# Editing a minibinder against a bacterial peroxiredoxin

The target is a bacterial thioredoxin-dependent peroxiredoxin, an enzyme that reduces peroxides.

Target sequence: MAKEFTTPEAGQKAPMFKGTTQDGNQVKLSDYRGRKLALYFYPKDNTSGCTKQACNLRDGYRDLLDAGVAVVGVSIDDRKSHESFASRYELPFPLIADVDKKVVNAYGVYGERSLYGRKFMGTKRHTFLIDEKGIIIHVFKRPKVGDHAAEILKKFSAA

The starting design is a 91-residue minibinder: SPYVRMVVDIVLAVLEDYAPIDDDARDLLREYRRFARRVRRGGYSDERELKRVTRSYMDRLIDILYDIQDRGLGNPDRISDIITMLEMMSP

Predicted starting complex, target first:
């Protein structure tokens, strides 16, 4: 293993992030001060789990907005891939094209794994719930891709 | 292609690991072994079709792995790593 993961925990300040979205806009953590944020990381556009998760968040998006929760997705796919993915599935939230891996590394969700006799670099499917002050209140290390909007709302309600 | 054949072999290995503890994985493994043999024998001349069928099996396996994890079977962290690997490798 070349680098250890340092994944932030609940109670810690969310690491800074900045990135270009599918629309060519820039987004950064400070844009979300005063708002609740679900920052979710996923392995790759247009795959089964990633599509199910994104579509679940899309379907629950009104409930999230009504509760004051913004959604931002992150993967290492490029902007063109994100543009196609978001268009195809009508995703209403920004997707950061983290091609240089700065955001996935800052959140400790990108690294080398050895499985089935092979080494692979990959992004862990994690979701960080970040409060209005930029503090992580919960980390989903195994988000339920078919029920993710509901579990996000439940955690913000309990906080 | 050598890449798709590698993916086919990895999907097979994952199915073999989970077939002992899950009926859906066992049923899929039985079906998948026939597919993997056909691939090994060169029975897919159309690369686009080979990729499509491989993705279909991979997606079915991923659904099974989520279900296994949701039922608290196996090691949940390992299952998450396997799902990530499969999604990153999707042809």
């Amino acid at each position: 293993m070349a680098k250890e993961f340092t994944t932030p925990e609940a109670g810690q300040k969310a690491p800074m992030f900045k990135g270009t979205t599918q629309d060519g806009n820039q987004v950064k953590l400070s844009d979300y001060r005063g708002r609740k944020l679900a920052l979710y990381f996923y392995p790759k556009d247009n795959t089964s789990g990633c599509t199910k998760q994104a579509c679940n968040l899309r379907d629950g998006y009104r409930d999230l907005l009504d509760a004051g929760v913004a959604v931002v997705g992150v993967s290492i796919d490029d902007r063109k891939s994100h543009e196609s993915f978001a268009s195809r599935y009508e995703l209403p939230f920004p997707l950061i094209a983290d091609v240089d891996k700065k955001v996935v590394n800052a959140y400790g969700v990108y690294g080398e794994r050895s499985l089935y006799g092979r080494k692979f670099m990959g992004t862990k499917r994690h979701t960080f719930l970040i409060d209005e002050k930029g503090i992580i209140i919960h980390v989903f290390k195994r988000p339920k891709v078919g029920d993710h909007a509901a579990e996000i709302l439940k955690k913000f309600s309990a906080a | 292609s050598p890449y798709v054949r590698m993916v086919v072999d990895i999907v097979l290995a994952v199915l073999e690991d989970y077939a002992p503890i899950d009926d859906d994985a066992r049923d899929l493994l039985r079906e998948y072994r026939r597919f993997a043999r056909r691939v090994r024998r060169g029975g897919y001349s159309d690369e686009r079709e080979l990729k499509r069928v491989t993705r279909s099996y991979m997606d079915r396996l991923i659904d099974i792995l989520y279900d296994i994890q949701d039922r608290g079977l196996g090691n949940p962290d390992r299952i998450s790593d396997i799902i990530t690997m499969l999604e990153m490798m999707s042809p």

The site on the target includes a loop and helix running from P43 to K52, two strands between R113 and T123 with Y116 in their connecting loop, and the loop residues K124, R125, R142 and V145. The binder faces it with helices 1, 3 and 4.

Every structure and binding effect described here is predicted by computation, with nothing measured. Each variant is built on the best design so far, the current lead, and compared with it.

## Helix 4 and the target's Y116 loop

The first variant is P76Q, which replaces a helix 4 proline resting against the target's R142. In silico it ties with the current lead, so the proline stays. Glutamine touches the same arginine, suggesting that this contact does not depend on the proline ring.

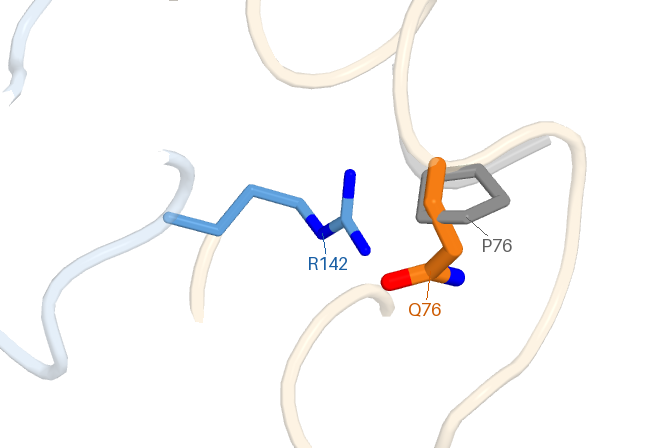
P76Q beside the target's R142, with the old side chain in gray, the new one in orange and target residues in blue. In every panel, a dashed line is a polar contact in that particular model; the text goes by what most predictions agree on, which may be fewer bonds.

Further along helix 4 comes E87R. The glutamate touches the target's T47, hydrogen-bonds to the backbone of G49 and C50, and forms a salt bridge with R125. This variant underperforms by a wide margin in silico. It cannot be placed reliably on the target, so its contacts are unknown. Backbone NH groups at the start of a helix suit a carboxylate, and arginine probably forfeits those bonds while bringing a like charge toward R125.

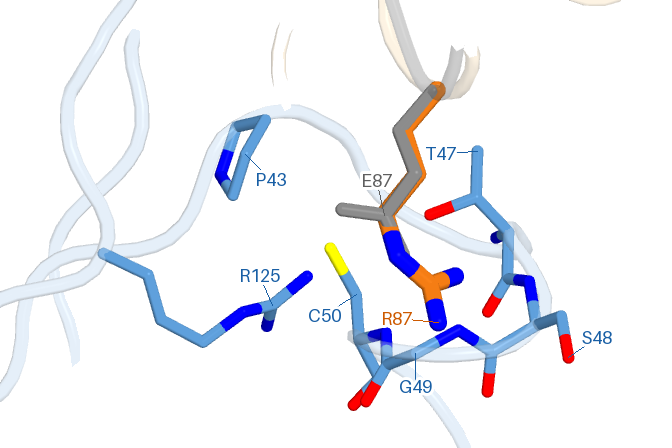
E87R laid onto the earlier design's pose, with the target's P43, T47, S48, G49, C50 and R125.

The next variant pairs D17L in helix 1 with I82V in helix 4. Both original residues lie against the target's Y116, and D17 also hydrogen-bonds to it. The pair underperforms in silico. L17 only grazes Y116, V82 hardly reaches the target's L115, and the binder's M85 loses Y116 too. Loosening the hold on that tyrosine is the likely cost, though the two edits cannot be judged separately.

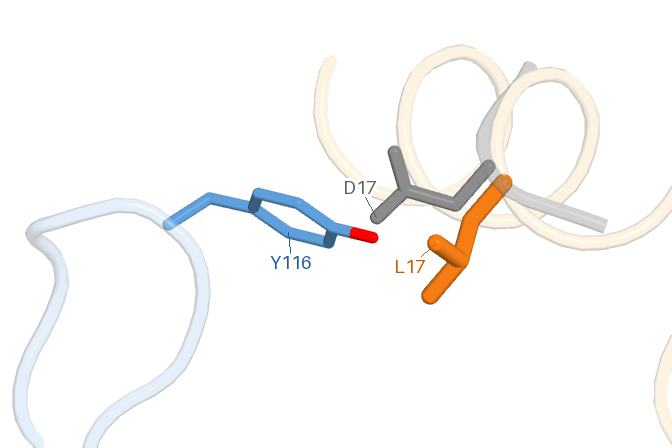
D17L next to the target's Y116.

## Around the target's R125 and F120

T84D changes a helix 4 threonine that sits against the target's P43. It outperforms the current lead in silico and is carried forward. The aspartate lies against the target's R125 and forms a salt bridge with it, while the binder's Y66 gives up its hydrogen bond to that arginine. Elsewhere, the binder's D9 gains a salt bridge to R118, I10 reaches L115 and I62 meets S48. Another negative charge beside R125 plausibly drives the gain, perhaps helped by these wider adjustments.

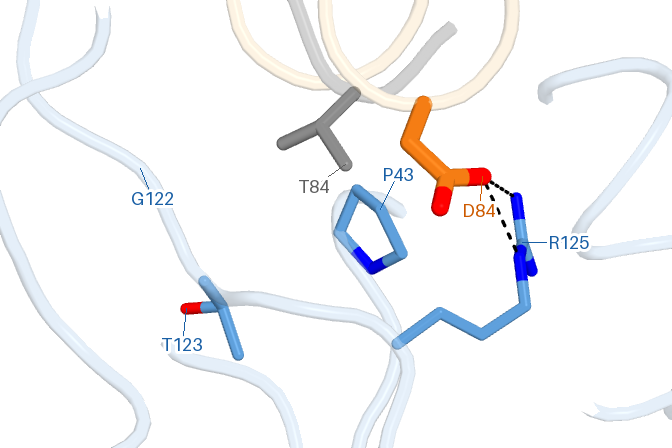
T84D among the target's P43, G122, T123 and R125.

Next door, M85F replaces a methionine that now touches the target's R113, L115 and F120. The result underperforms in silico. Phenylalanine keeps L115 and F120 but trades R113 for R118, and the binder's I10 loses L115. A flexible chain may fit these strands better than a rigid ring, even though the variant gains a salt bridge from the binder's D81 to R113.

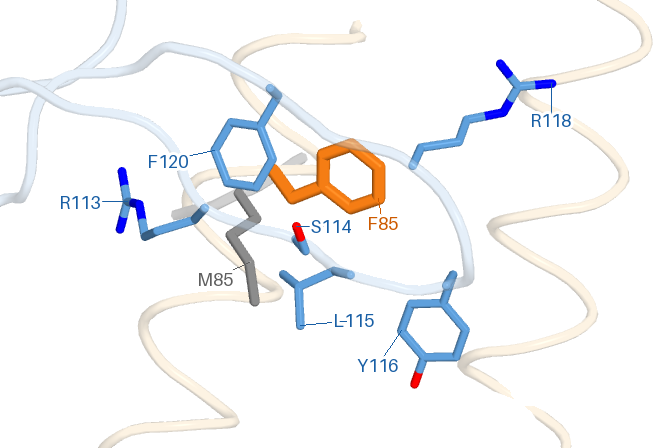
M85F with the target's R113, L115, Y116, R118 and F120.

E87H edits a glutamate that, in the current lead, hydrogen-bonds to the target's T47 and to the backbone of S48, G49 and C50, besides pairing with R125. In silico, this variant underperforms heavily. Histidine occupies the same spot and hydrogen-bonds to R125 and the G49 backbone, but the other hydrogen bonds and the salt bridge are gone. Taken with E87R, this suggests that the pocket needs a carboxylate, and that polarity alone is insufficient.

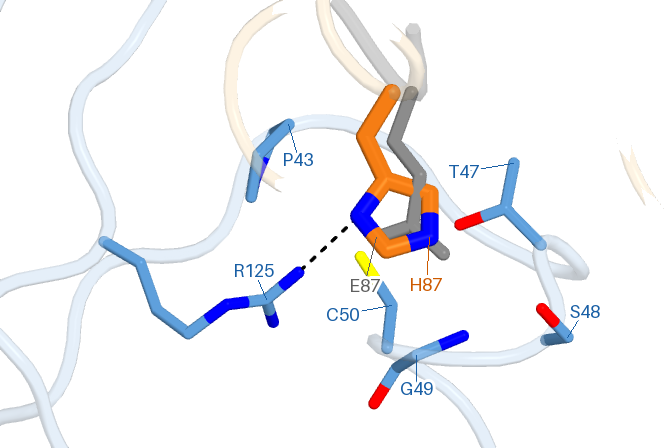
E87H with the target's P43, T47, S48, G49, C50 and R125.

## Helices 3 and 4 across the site

On helix 3, Y66F removes the hydroxyl from a tyrosine lying against the target's G49, K52 and V145. Performance in silico is essentially unchanged, and the current lead keeps Y66. Phenylalanine makes the same contacts, so the ring appears to do the work. That fits with the hydroxyl having already lost its bond to R125 when D84 arrived.

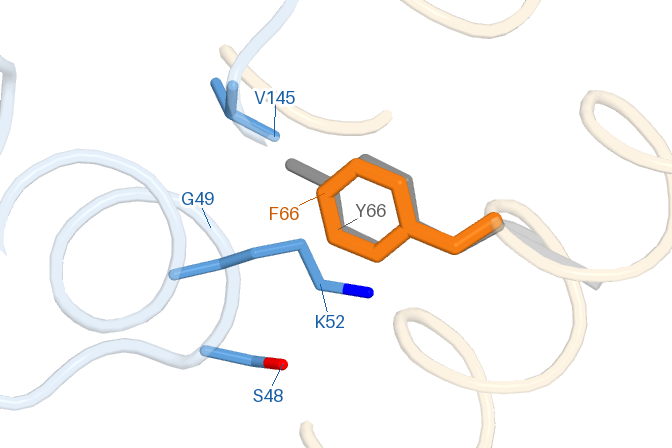
Y66F near the target's S48, G49, K52 and V145.

Another variant combines R78F with D84T. The binder's R78 only brushes the target's L115, while D84 holds its salt bridge with R125. Together the edits underperform sharply in silico. F78 settles against L115, but T84 returns to P43, and the contacts that the binder's D9, I10 and I62 had gained disappear. Undoing T84D probably explains part of the drop. R78F may add a cost, but it is not tested alone.

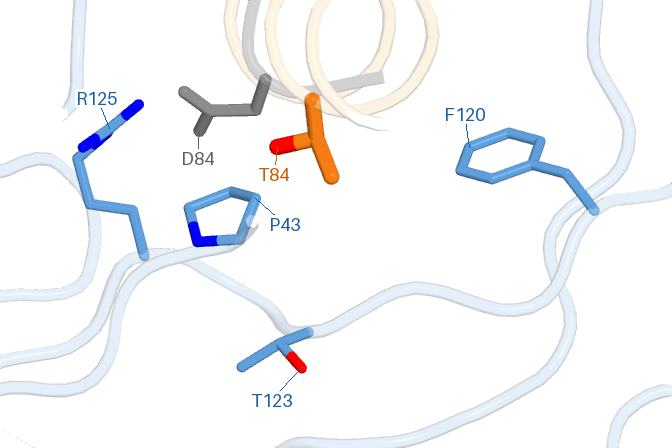
D84T with the target's P43, F120, T123 and R125.

D77Y and M89H come together, toward opposite ends of helix 4. D77 forms a salt bridge with the target's R142, and M89 leans on F120. This combination also underperforms greatly in silico. Y77 still touches R142 but cannot pair with its charge, while H89 keeps F120 and adds a hydrogen bond to the M121 backbone. The lost charge pair, a more polar neighbor for F120, or both could outweigh that new bond.

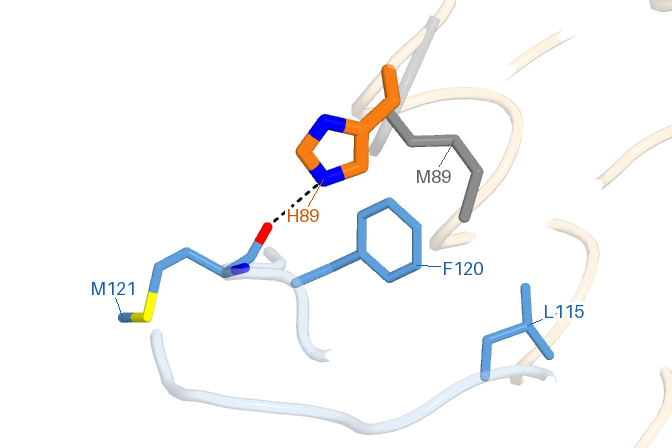
M89H beside the target's L115, F120 and M121.

Next, Y66A is paired with M88N. The tyrosine covers the target's G49, K52 and V145, and the methionine fits among P43, R113, F120 and G122. In silico the variant underperforms. A66 has no consistent partner, and the binder's D63 loses its salt bridge to K52. N88 lets go of R113 but hydrogen-bonds to the T123 backbone. Both edits remove nonpolar surface, which is a plausible cause, although their shares are unknown.

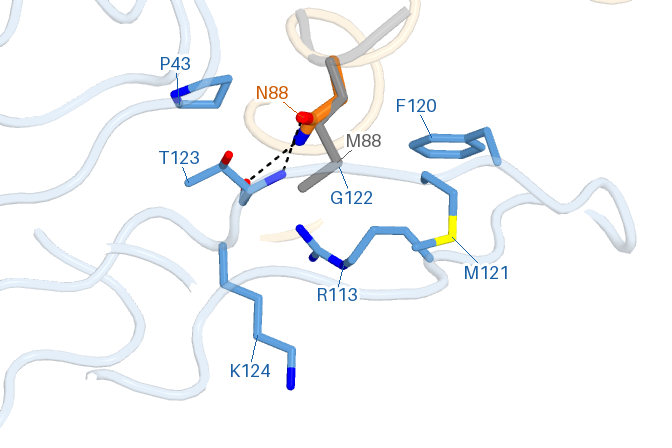
M88N among the target's P43, R113, F120, G122 and T123.

## The helix 1 and helix 3 flanks, and position 84

D9E and Q69R alter a helix 1 aspartate that pairs with the target's R118 and a helix 3 glutamine with no lasting contact in the current lead. The variant underperforms in silico. E9 keeps the charge but scarcely meets R118, and R69 finds no regular partner. The longer acid may be poorly placed for the salt bridge, but Q69R could also account for the loss.

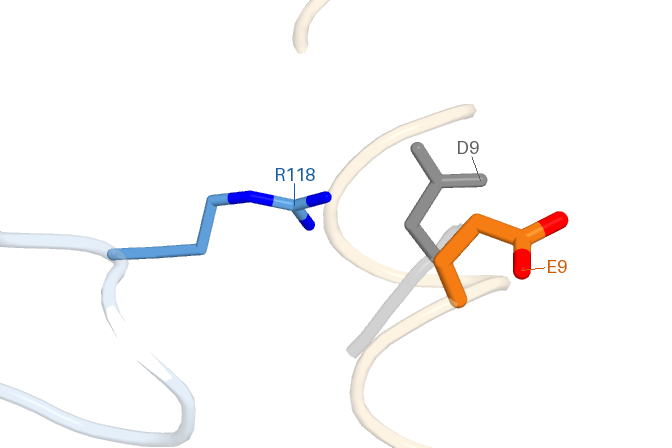
D9E next to the target's R118.

A13I enlarges an alanine that touches the target's Y116, and its companion D84R reverses the charge facing R125. Here the design underperforms severely in silico. I13 still touches Y116. R84 leaves R125 for the target's F120, G122 and K124, hydrogen-bonding to the G122 backbone but ending up close to R113. The lost salt bridge and repulsion between arginines seem the likeliest causes, though a cost from A13I cannot be excluded.

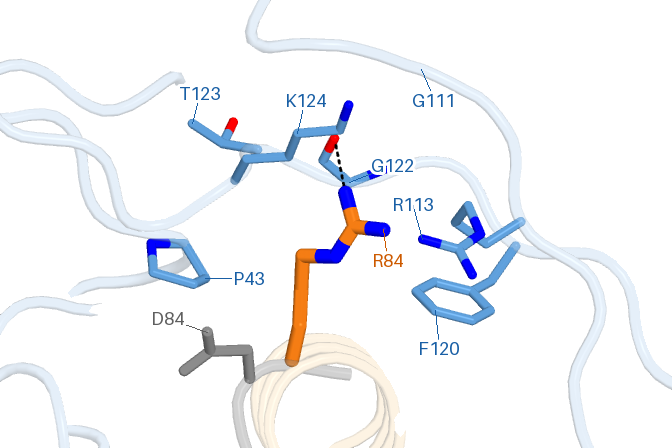
D84R with the target's P43, R113, F120, G122 and K124.

V11I and I62V are both conservative edits. V11 in helix 1 makes no persistent contact with the target, and I62 in helix 3 touches its S48. The pair outperforms in silico and becomes the current lead. I11 remains off the interface and V62 still touches S48, so the contacts do not explain the gain. Better packing within the binder is possible, but neither edit can be credited individually.

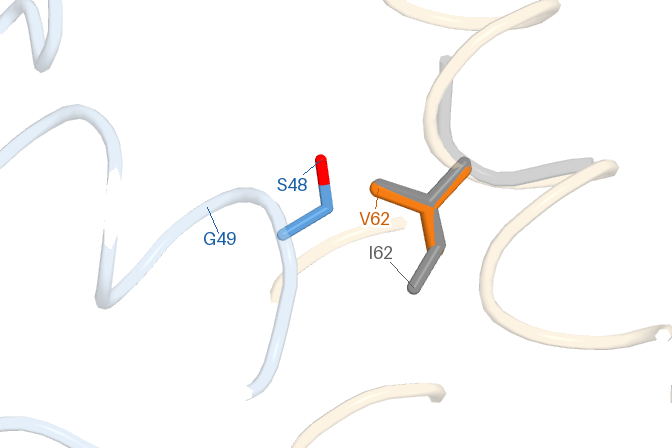
I62V beside the target's S48 and G49.

Q69R now appears alone, at a glutamine that still has no regular partner on the target. It underperforms markedly in silico. The arginine makes no consistent contact either, leaving the result without a direct explanation. Added positive charge may be unfavorable near a site so rich in arginine and lysine.

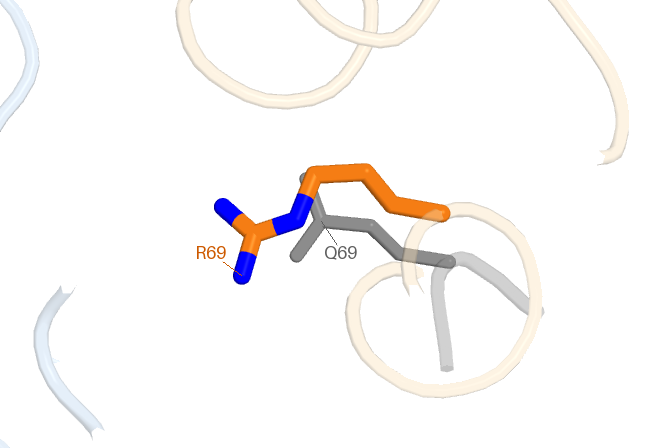
Q69R, with no target residue close enough to be drawn.

D84L swaps the aspartate paired with the target's R125 for a nonpolar side chain of similar shape. In silico, it underperforms the current lead. Leucine nestles against the target's P43, F120, G122 and T123, but the salt bridge is lost, as are the binder's contacts from I10 to L115 and from V62 to S48. There seems to be room for a larger residue here, yet the comparisons with leucine and threonine both suggest that negative charge is worth more than packing.

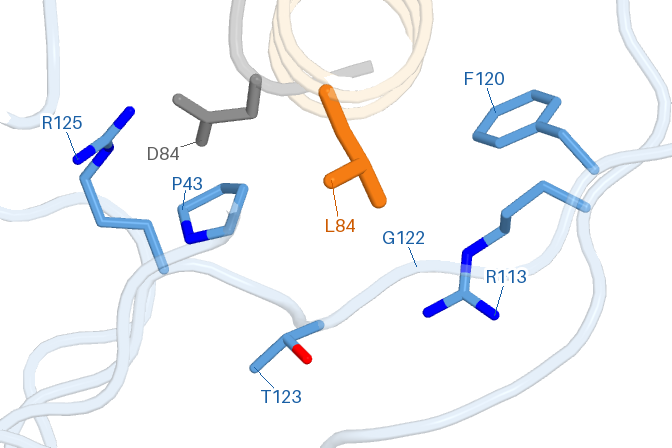
D84L among the target's P43, F120, G122, T123 and R125.

## The target's K44 loop

Q69R is also combined with S90Q. Q69 has no lasting target contact, while S90, in the loop after helix 4, rests on the target's K44. The variant underperforms by a large margin in silico. Q90 touches both K44 and T47, R69 remains unpartnered, and the binder's M88 loses T123. Because Q69R alone causes a large drop on the same lead, it may suffice to explain this one, which leaves the effect of S90Q unclear.

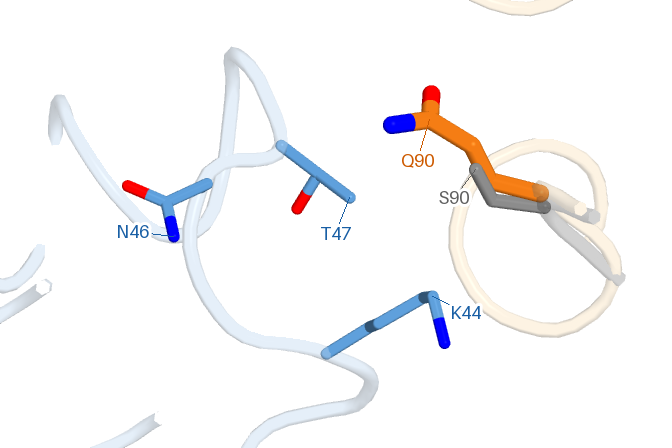
S90Q near the target's K44, N46 and T47.

## The whole interface

The best design carries T84D, V11I and I62V. It far outperforms the starting design in silico, and its interface is predicted with confidence.

Final sequence: SPYVRMVVDIILAVLEDYAPIDDDARDLLREYRRFARRVRRGGYSDERELKRVTRSYMDRLVDILYDIQDRGLGNPDRISDIIDMLEMMSP

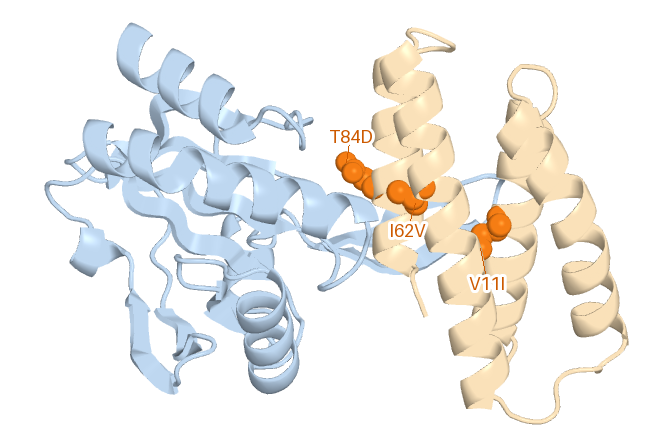
The final complex, with the target in pale blue, the binder in pale orange and side chains that differ from the start as orange spheres.

Above all, the predictions favor acidic side chains on helix 4: glutamate at binder position 87 for the target's R125 and the backbone from S48 to C50, and aspartate at 84 for the same arginine. Beside them, they favor methionine over phenylalanine at 85, and accept either tyrosine or phenylalanine at 66.

Paired edits give less certain support for keeping the binder's M88 and M89 against the target's F120, D17 and I82 near the Y116 loop, D77 near R142 and D9 by R118. I11 and V62 are favored as a pair, for reasons the contacts do not reveal.

The predictions argue against removing or reversing the charges at 84 and 87, and against arginine at 69, even though it makes no consistent contact. On this positively charged site, extra packing or a new backbone hydrogen bond does not rescue any variant that gives up a well-placed acid.